Client: The target is a DUF503 domain-containing protein from Chloroflexota: MHVGALTLELLLPGCTSLKEKRSRLKPLLAALHRTFNLSAAEIDRNDNHTLAVVACVVVANERPHIEQILSRLPSWVENQRPDLQVIDQEITFL

The starting nanobody, numbered sequentially, is: QVQLQESGGGLVQAGGSLRLSCAASGYTSSINLIGWYRQAPGKEREFVAAILNDGDTAYADSVKGRFTISRDNAKNTVYLQMNSLKPEDTAVYYCAAKTTDGARLKYWGQGTQVTVSS

Predicted complex (target, then binder):
């Protein structure tokens, strides 16, 4: 059993409030969960409305399978959400 | 490759102004975003401002209304106009660039010191 996490650092250009940030992130988190059947949550920068850190977590029997799933997410996020930018990404195994 | 060089740092009194420059060279047509980050001693590097190729901007909450990011495409230079400076703004300021084919800030300048005296 392996557990892998993708951490994404996101920039939200034009975001003016924490309420707006939450409104923009909530659909992204739901779409990640729905599309990839993974757990996703904002885990850092909660007090900043122009930055966010999102974690996506997957469990599987093999690390290469986890890497295949998680490595697609940064490009998918930018393609689905042109209103934000991925400025860092990291895959870790727990 | 992209090279970034900051300039314009220095010592300024609280309430004063300073303009930083980030000159880009090399394969600059690949740049999607240029941003400013700062790092005070003993603290983590933090986001300040960014400008995208389409002209959209983003600012940290702590600098909104005081700092303005702009670009001169003819000079391949991004500016950070810093007004109403506070001692809390004291840091080394770095510019960084993201390319259109990447999902991270790949290129970093060497930094310029900004010191705001009370």

Consultant: Every structure and outcome here comes from computer prediction, not laboratory measurement.

Client: The first step is N32G. In CDR1, Asn32 hydrogen-bonds to the target's Gln85.

Consultant: It scores far below the starting design, with no reliable pose. Glycine removes the bonding side chain and may loosen the loop.

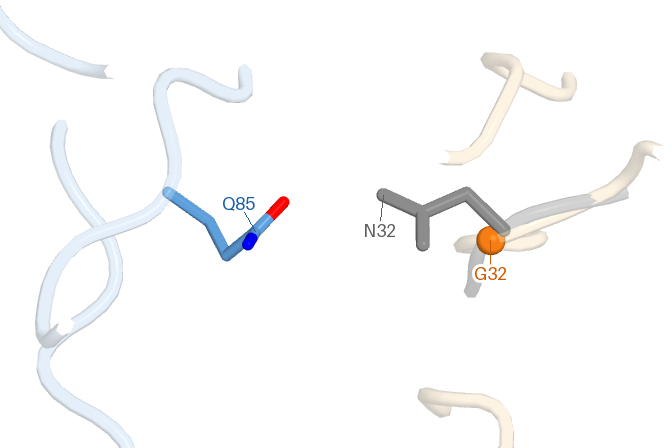
N32G beside target Gln85, with the old side chain gray, the new orange and the target blue. Here and below, any dashes link polar atoms that lie close in one sampled model; the description keeps to bonds found in a majority of the models.

Client: What about L33M/L52M/Y59I? Leu33 rests against target Gln85, CDR2's Leu52 against Pro13 and Gln85, and Tyr59's backbone bonds to target Thr50.

Consultant: That scores below the start. The complex is too uncertain to show which edit is responsible.

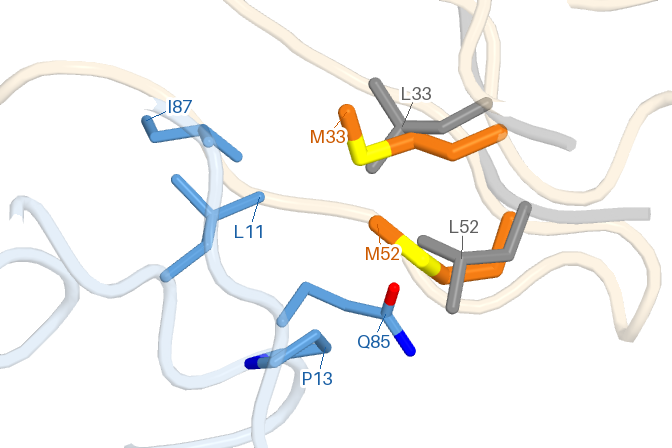
L52M and L33M with target Leu11, Pro13, Gln85 and Ile87.

Client: Next is N32K/T100K/A103Y. Asn32 bonds to target Gln85; in CDR3, Thr100 has no consistent partner and Ala103 touches target Val86.

Consultant: This scores above the start and becomes the working design. Lys32 lies against Gln85, Lys100 stays unpartnered, and Tyr103 covers the target's Pro74, Ser75, Glu78 and Val86. The ring plausibly fills space between helix and strand, though this step cannot apportion credit.

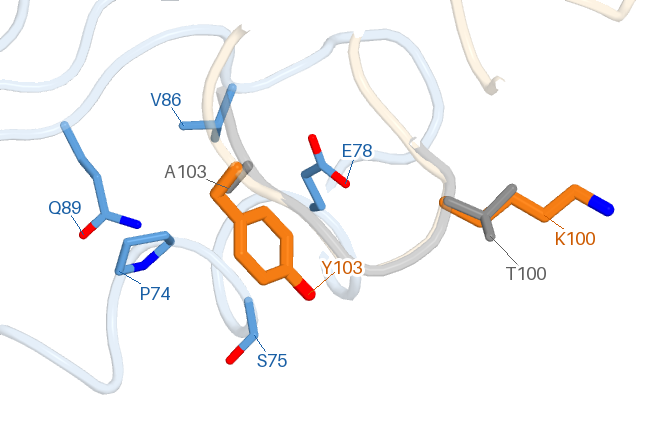
A103Y and T100K with target Pro74, Ser75, Glu78 and Val86.

Client: And T57L/Y59D/L105P? Their backbones bond to the target's Gly14, Thr50 and Ile87, respectively.

Consultant: The variant scores far below the working design and has no dependable placement. Proline lacks a backbone NH, so it might break the pairing with Ile87, but the other edits could matter too.

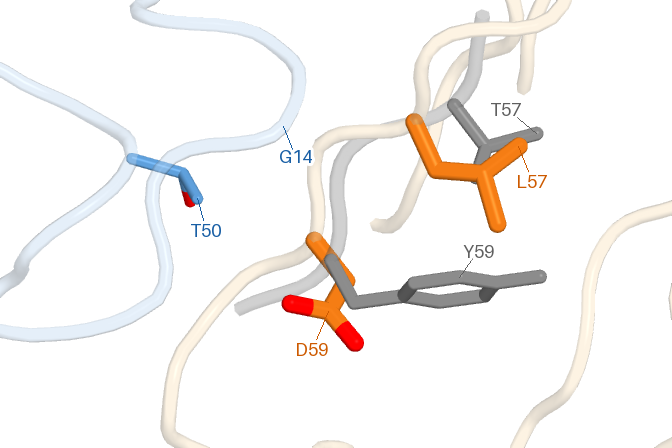
T57L and Y59D with target Gly14 and Thr50.

Client: What does N53D do? Asn53, in CDR2, makes no lasting target contact.

Consultant: It scores above the working design and is carried forward. Asp53 has no steady partner either, so contacts don't explain the gain.

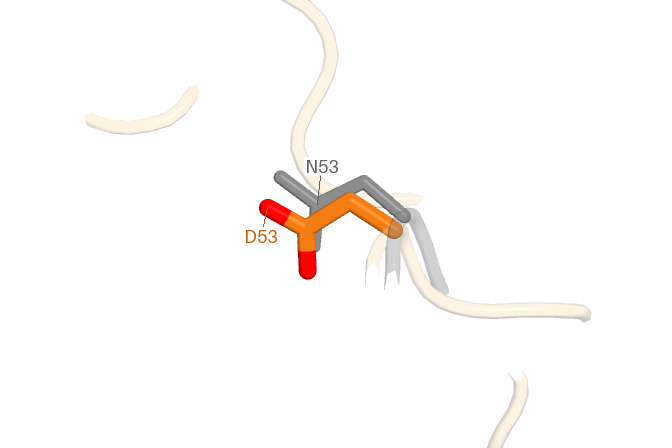
N53D, with no target residue near enough to draw.

Client: Now Y103M/R104Q/L105I. Tyr103 covers its patch and now shares a backbone bond with target Asp88. Arg104 salt-bridges Asp88 and bonds to target Gln89's backbone; Leu105 pairs with target Ile87.

Consultant: Together they score below the working design. Ile105 keeps the pairing and Met103 the packing, but the backbone bond to Asp88 goes, and neutral Gln104 only grazes the strand. The missing salt bridge probably contributes.

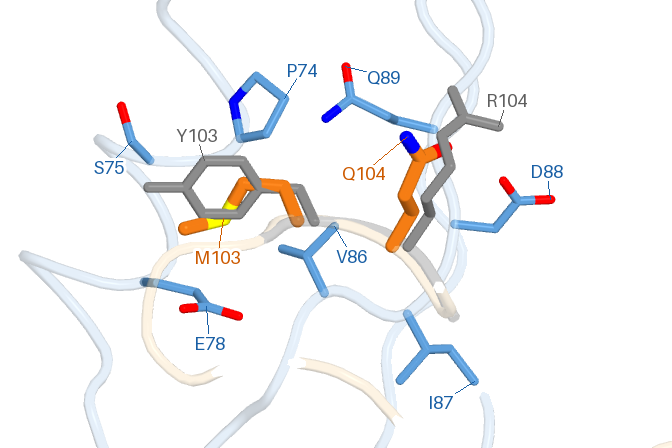
Y103M and R104Q with target Pro74, Glu78, Val86, Asp88 and Gln89.

Client: How about T57A/A58F/Y59H in CDR2? Ala58 sits against target Leu11 and Thr50, between its neighbors' backbone bonds to Gly14 and Thr50.

Consultant: This one scores far below the working design. Phe58 lies instead against target Pro13 and Gly14, both flanking bonds vanish, and Tyr103 loses its Asp88 bond. The bulky ring may displace the loop.

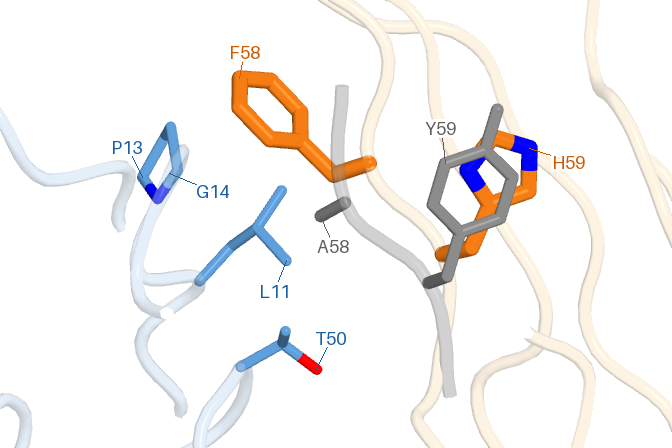
A58F and Y59H with target Leu11, Pro13, Gly14 and Thr50.

Client: Take Y103V alone, replacing the ring that spans target Pro74, Ser75, Glu78 and Val86.

Consultant: It scores far below the working design. Valine reaches only Pro74 and Val86, and the binder loses its bonds to the backbones of target Asp88 and Gln89. A large side chain seems to help seat CDR3.

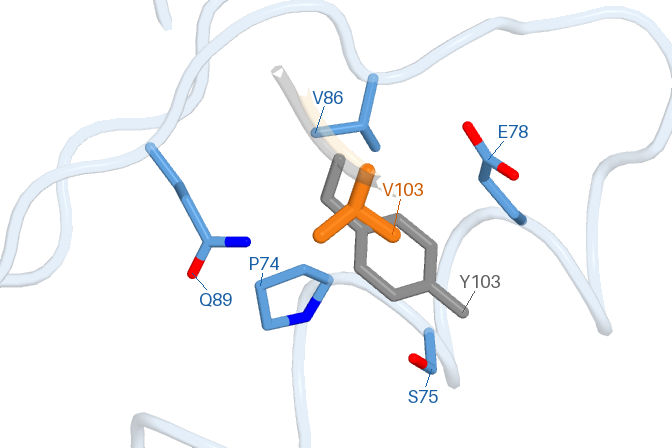
Y103V with target Pro74, Ser75, Glu78 and Val86.

Client: What if K32N restores the original residue where Lys32 leans on target Gln85?

Consultant: The reversal scores below the working design. Asn32 regains its hydrogen bond and the binder's Lys98 gains packing on target Gln85 and Ile87, but bonds from Lys98 to Val86 and Tyr103 to Asp88 disappear. Lysine at 32 apparently suits CDR3's arrangement better.

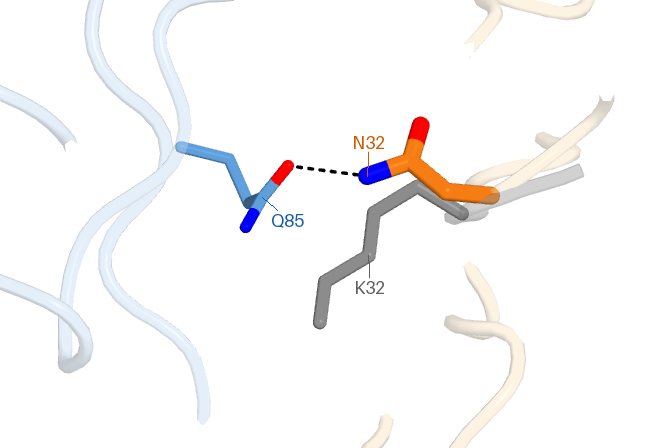
K32N beside target Gln85.

Client: Then K98R. In CDR3, Lys98 salt-bridges target Glu78 and hydrogen-bonds to Gln85 and Val86's backbone.

Consultant: Despite keeping the charge, it scores far below the working design. Arg98 holds Glu78 and Val86 but loses Gln85. The binder shifts: Lys32 and Leu33 leave Gln85, Leu52 leaves target Pro13, and Leu33 and Tyr37 meet target Ile87 and Glu9. Arginine's broader tip probably doesn't fit the original arrangement.

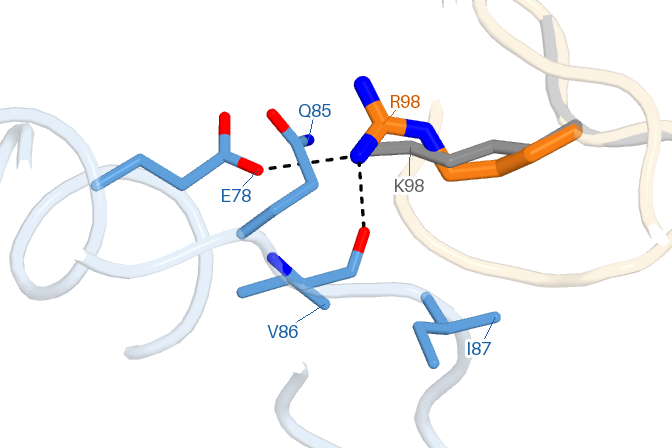
K98R with target Glu78, Gln85, Val86 and Ile87, the old binder overlaid on the new pose.

Client: And G102S/Y103L/R104K? Gly102 brushes target Glu78 and Val86, Tyr103 covers the helix and Val86, and Arg104 holds target Asp88 and Gln89.

Consultant: The combination scores far below the working design. Ser102 only brushes Glu78. Leu103 keeps the helix contacts and bonds to Gln89 but loses Val86 and Asp88, while Lys104 scarcely meets the strand. Positive charge alone seems insufficient at 104.

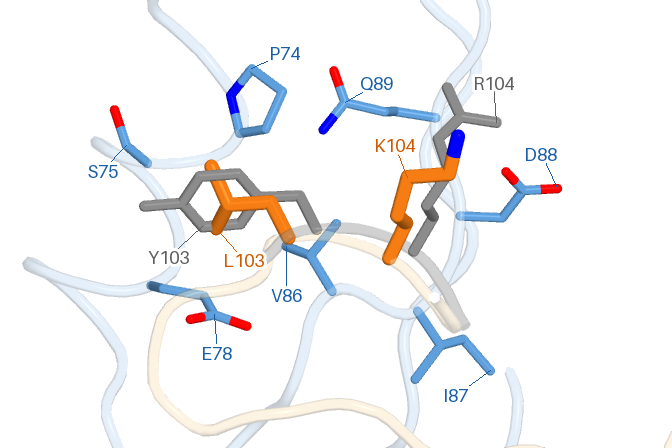
Y103L and R104K with target Pro74, Glu78, Val86, Asp88 and Gln89.

Client: Consider L33K/Y59F/K100P. Leu33 touches target Gln85, Tyr59 bonds to target Thr50, and Lys100 has no regular partner.

Consultant: That scores far below the working design, without a trustworthy pose. Burying a charge at 33 or kinking CDR3 with proline are possible causes.

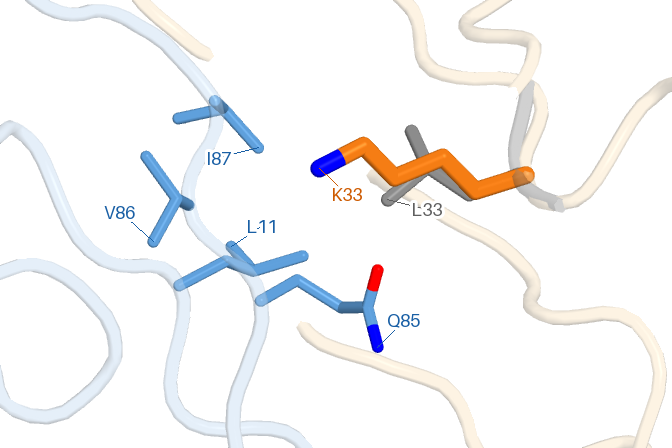
L33K overlaid on the earlier pose, with target Leu11, Gln85, Val86 and Ile87.

Client: What about K32L/D53N/T99L? Of these, only Lys32 steadily touches the target, at Gln85.

Consultant: It scores below the working design. Leu32 hardly reaches Gln85, and Asn53 and Leu99 have no stable contacts. Giving up Lys32 and Asp53, each favored in a single-edit comparison, may be explanation enough.

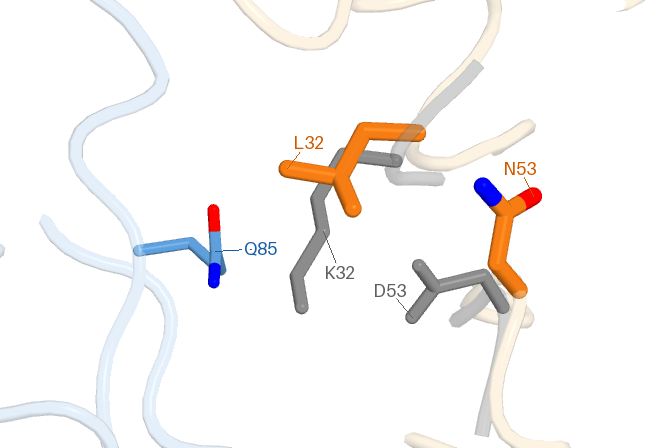
K32L and D53N with target Gln85.

Client: Next, L33K/G102P/Y103G. Leu33 meets target Gln85, Gly102 skims Glu78 and Val86, and Tyr103 spans the helix and strand.

Consultant: No convincing complex emerges, and it scores far below the working design. Removing the ring is a likely cost, given the valine result, though the edits aren't separated.

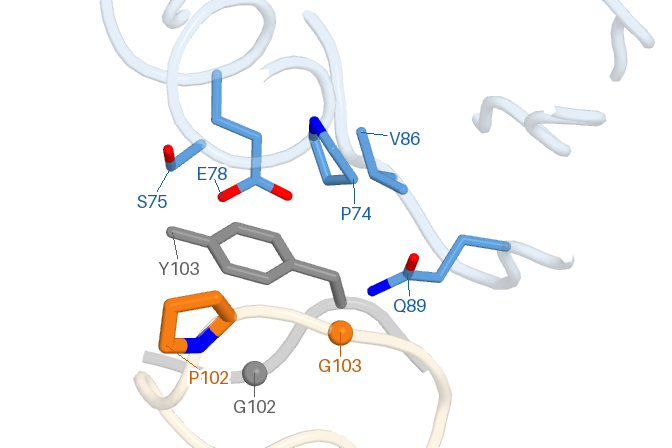
Y103G and G102P overlaid on the earlier pose, with target Pro74, Ser75, Glu78 and Val86.

Client: How does R104N fare alone? Arg104 links to target Asp88 and Gln89.

Consultant: It scores below the working design. Asn104 hydrogen-bonds to Asp88, but the salt bridge and Gln89 bond are gone. Arginine's reach and charged, multi-donor tip probably both matter.

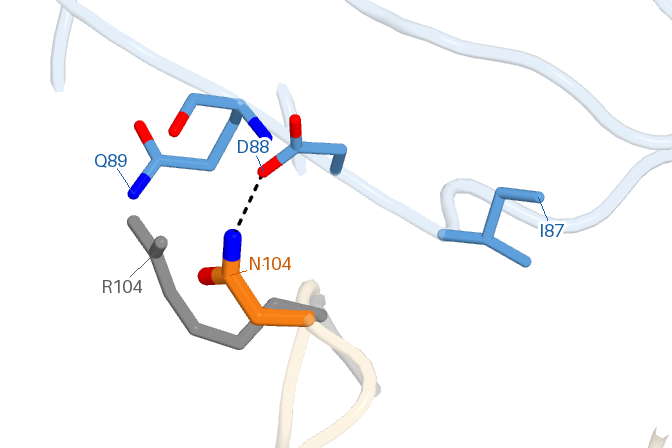
R104N with target Ile87, Asp88 and Gln89.

Client: And D56S? Asp56, in CDR2, just grazes target Pro13.

Consultant: It scores about level with the working design, which stays unchanged. Ser56 grazes Pro13 too, suggesting this peripheral position doesn't need its charge.

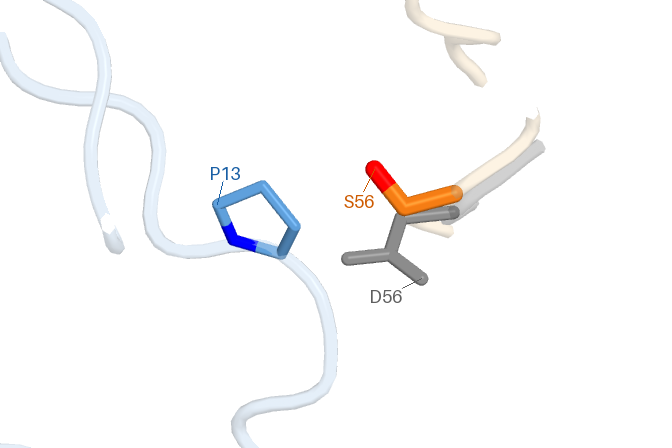
D56S beside target Pro13.

Client: Now A58T/Y103D/R104N. Ala58 touches target Leu11 and Thr50, Tyr103 the patch including Glu78, and Arg104 Asp88 and Gln89.

Consultant: These score far below the working design, leaving the pose unresolved. Asp103 might repel Glu78, adding to the cost already seen for Asn104.

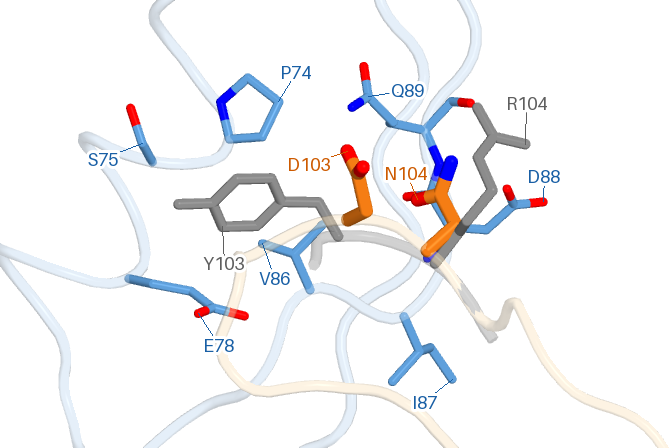
Y103D and R104N overlaid on the earlier pose, with target Pro74, Glu78, Val86, Asp88 and Gln89.

Client: What does A58F do by itself, where alanine nestles against target Leu11 and Thr50?

Consultant: It scores far below the working design. Phe58 touches target Pro13 instead, and the binder's Thr57 and Tyr59 lose their backbone bonds. This edit alone disrupts CDR2's contacts, probably through crowding.

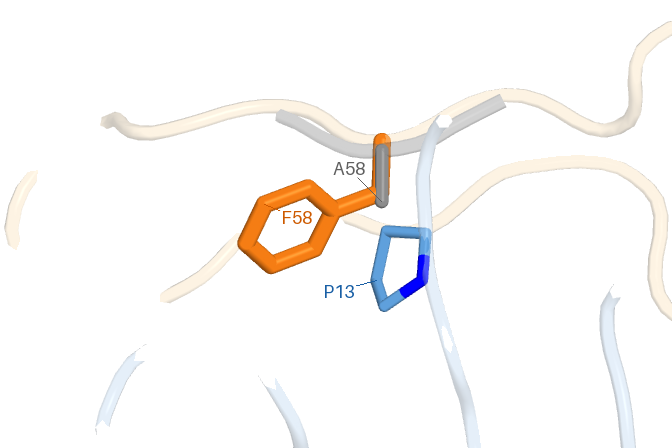
A58F with target Pro13, the old binder overlaid on the new pose.

Client: Then T57R/K98R/Y103M. Thr57 pairs with target Gly14, Lys98 holds Glu78, Gln85 and Val86, and Tyr103 covers the neighboring patch.

Consultant: The result scores far below the working design, with no credible pose. Arg98 was costly alone and could account for it.

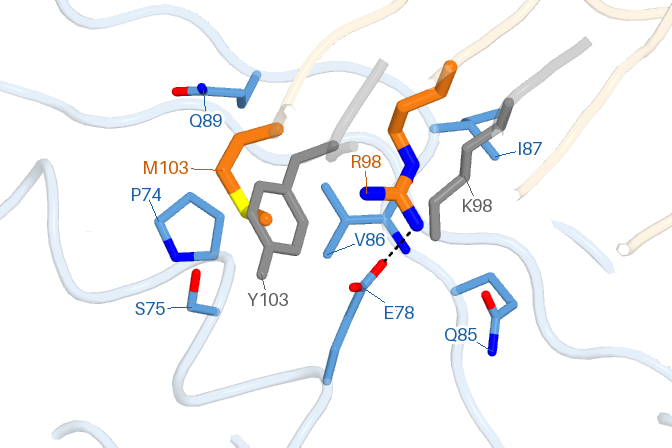
Y103M and K98R with target Pro74, Glu78, Gln85 and Val86.

Client: Which design is best overall?

Consultant: The one carrying N32K/N53D/T100K/A103Y. It scores far above the start, with a moderately confident predicted interface: QVQLQESGGGLVQAGGSLRLSCAASGYTSSIKLIGWYRQAPGKEREFVAAILDDGDTAYADSVKGRFTISRDNAKNTVYLQMNSLKPEDTAVYYCAAKTKDGYRLKYWGQGTQVTVSS

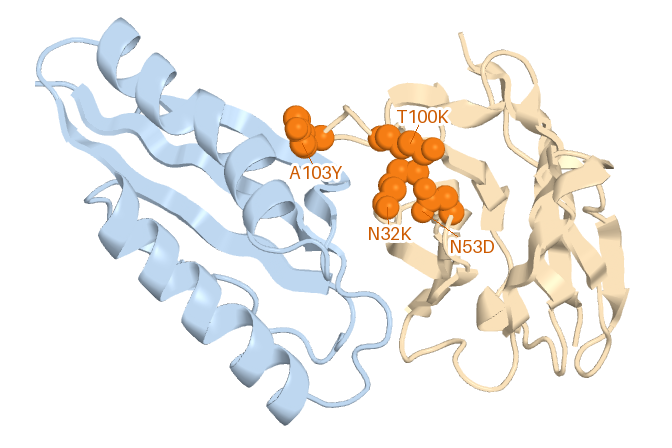
The final complex, target pale blue and binder pale orange, with changed side chains as orange spheres.

Client: So what does this target want from a binder?

Consultant: The predictions favor a CDR3 laid along the target's strand from Gln85 to Gln89. They prefer lysine at 98 for target Glu78, Gln85 and Val86, a large tyrosine ring at 103 between helix and strand, and arginine at 104 for Asp88 and Gln89. Position 105 supplies a backbone bond to target Ile87.

In CDR2, they favor a small alanine at 58, letting its neighbors' backbones reach target Gly14 and Thr50. Lys32 is preferred beside target Gln85, and Asp53 helps for reasons the contacts don't reveal. The binder's Leu33, Leu52 and framework Phe47 add packing, though none is tested alone, and position 56 tolerates serine.

The predictions argue against bulk at 58, a small residue at 103, glycine at 32 and asparagine at 104. Preserving charge is no guarantee either, as arginine at 98 shows.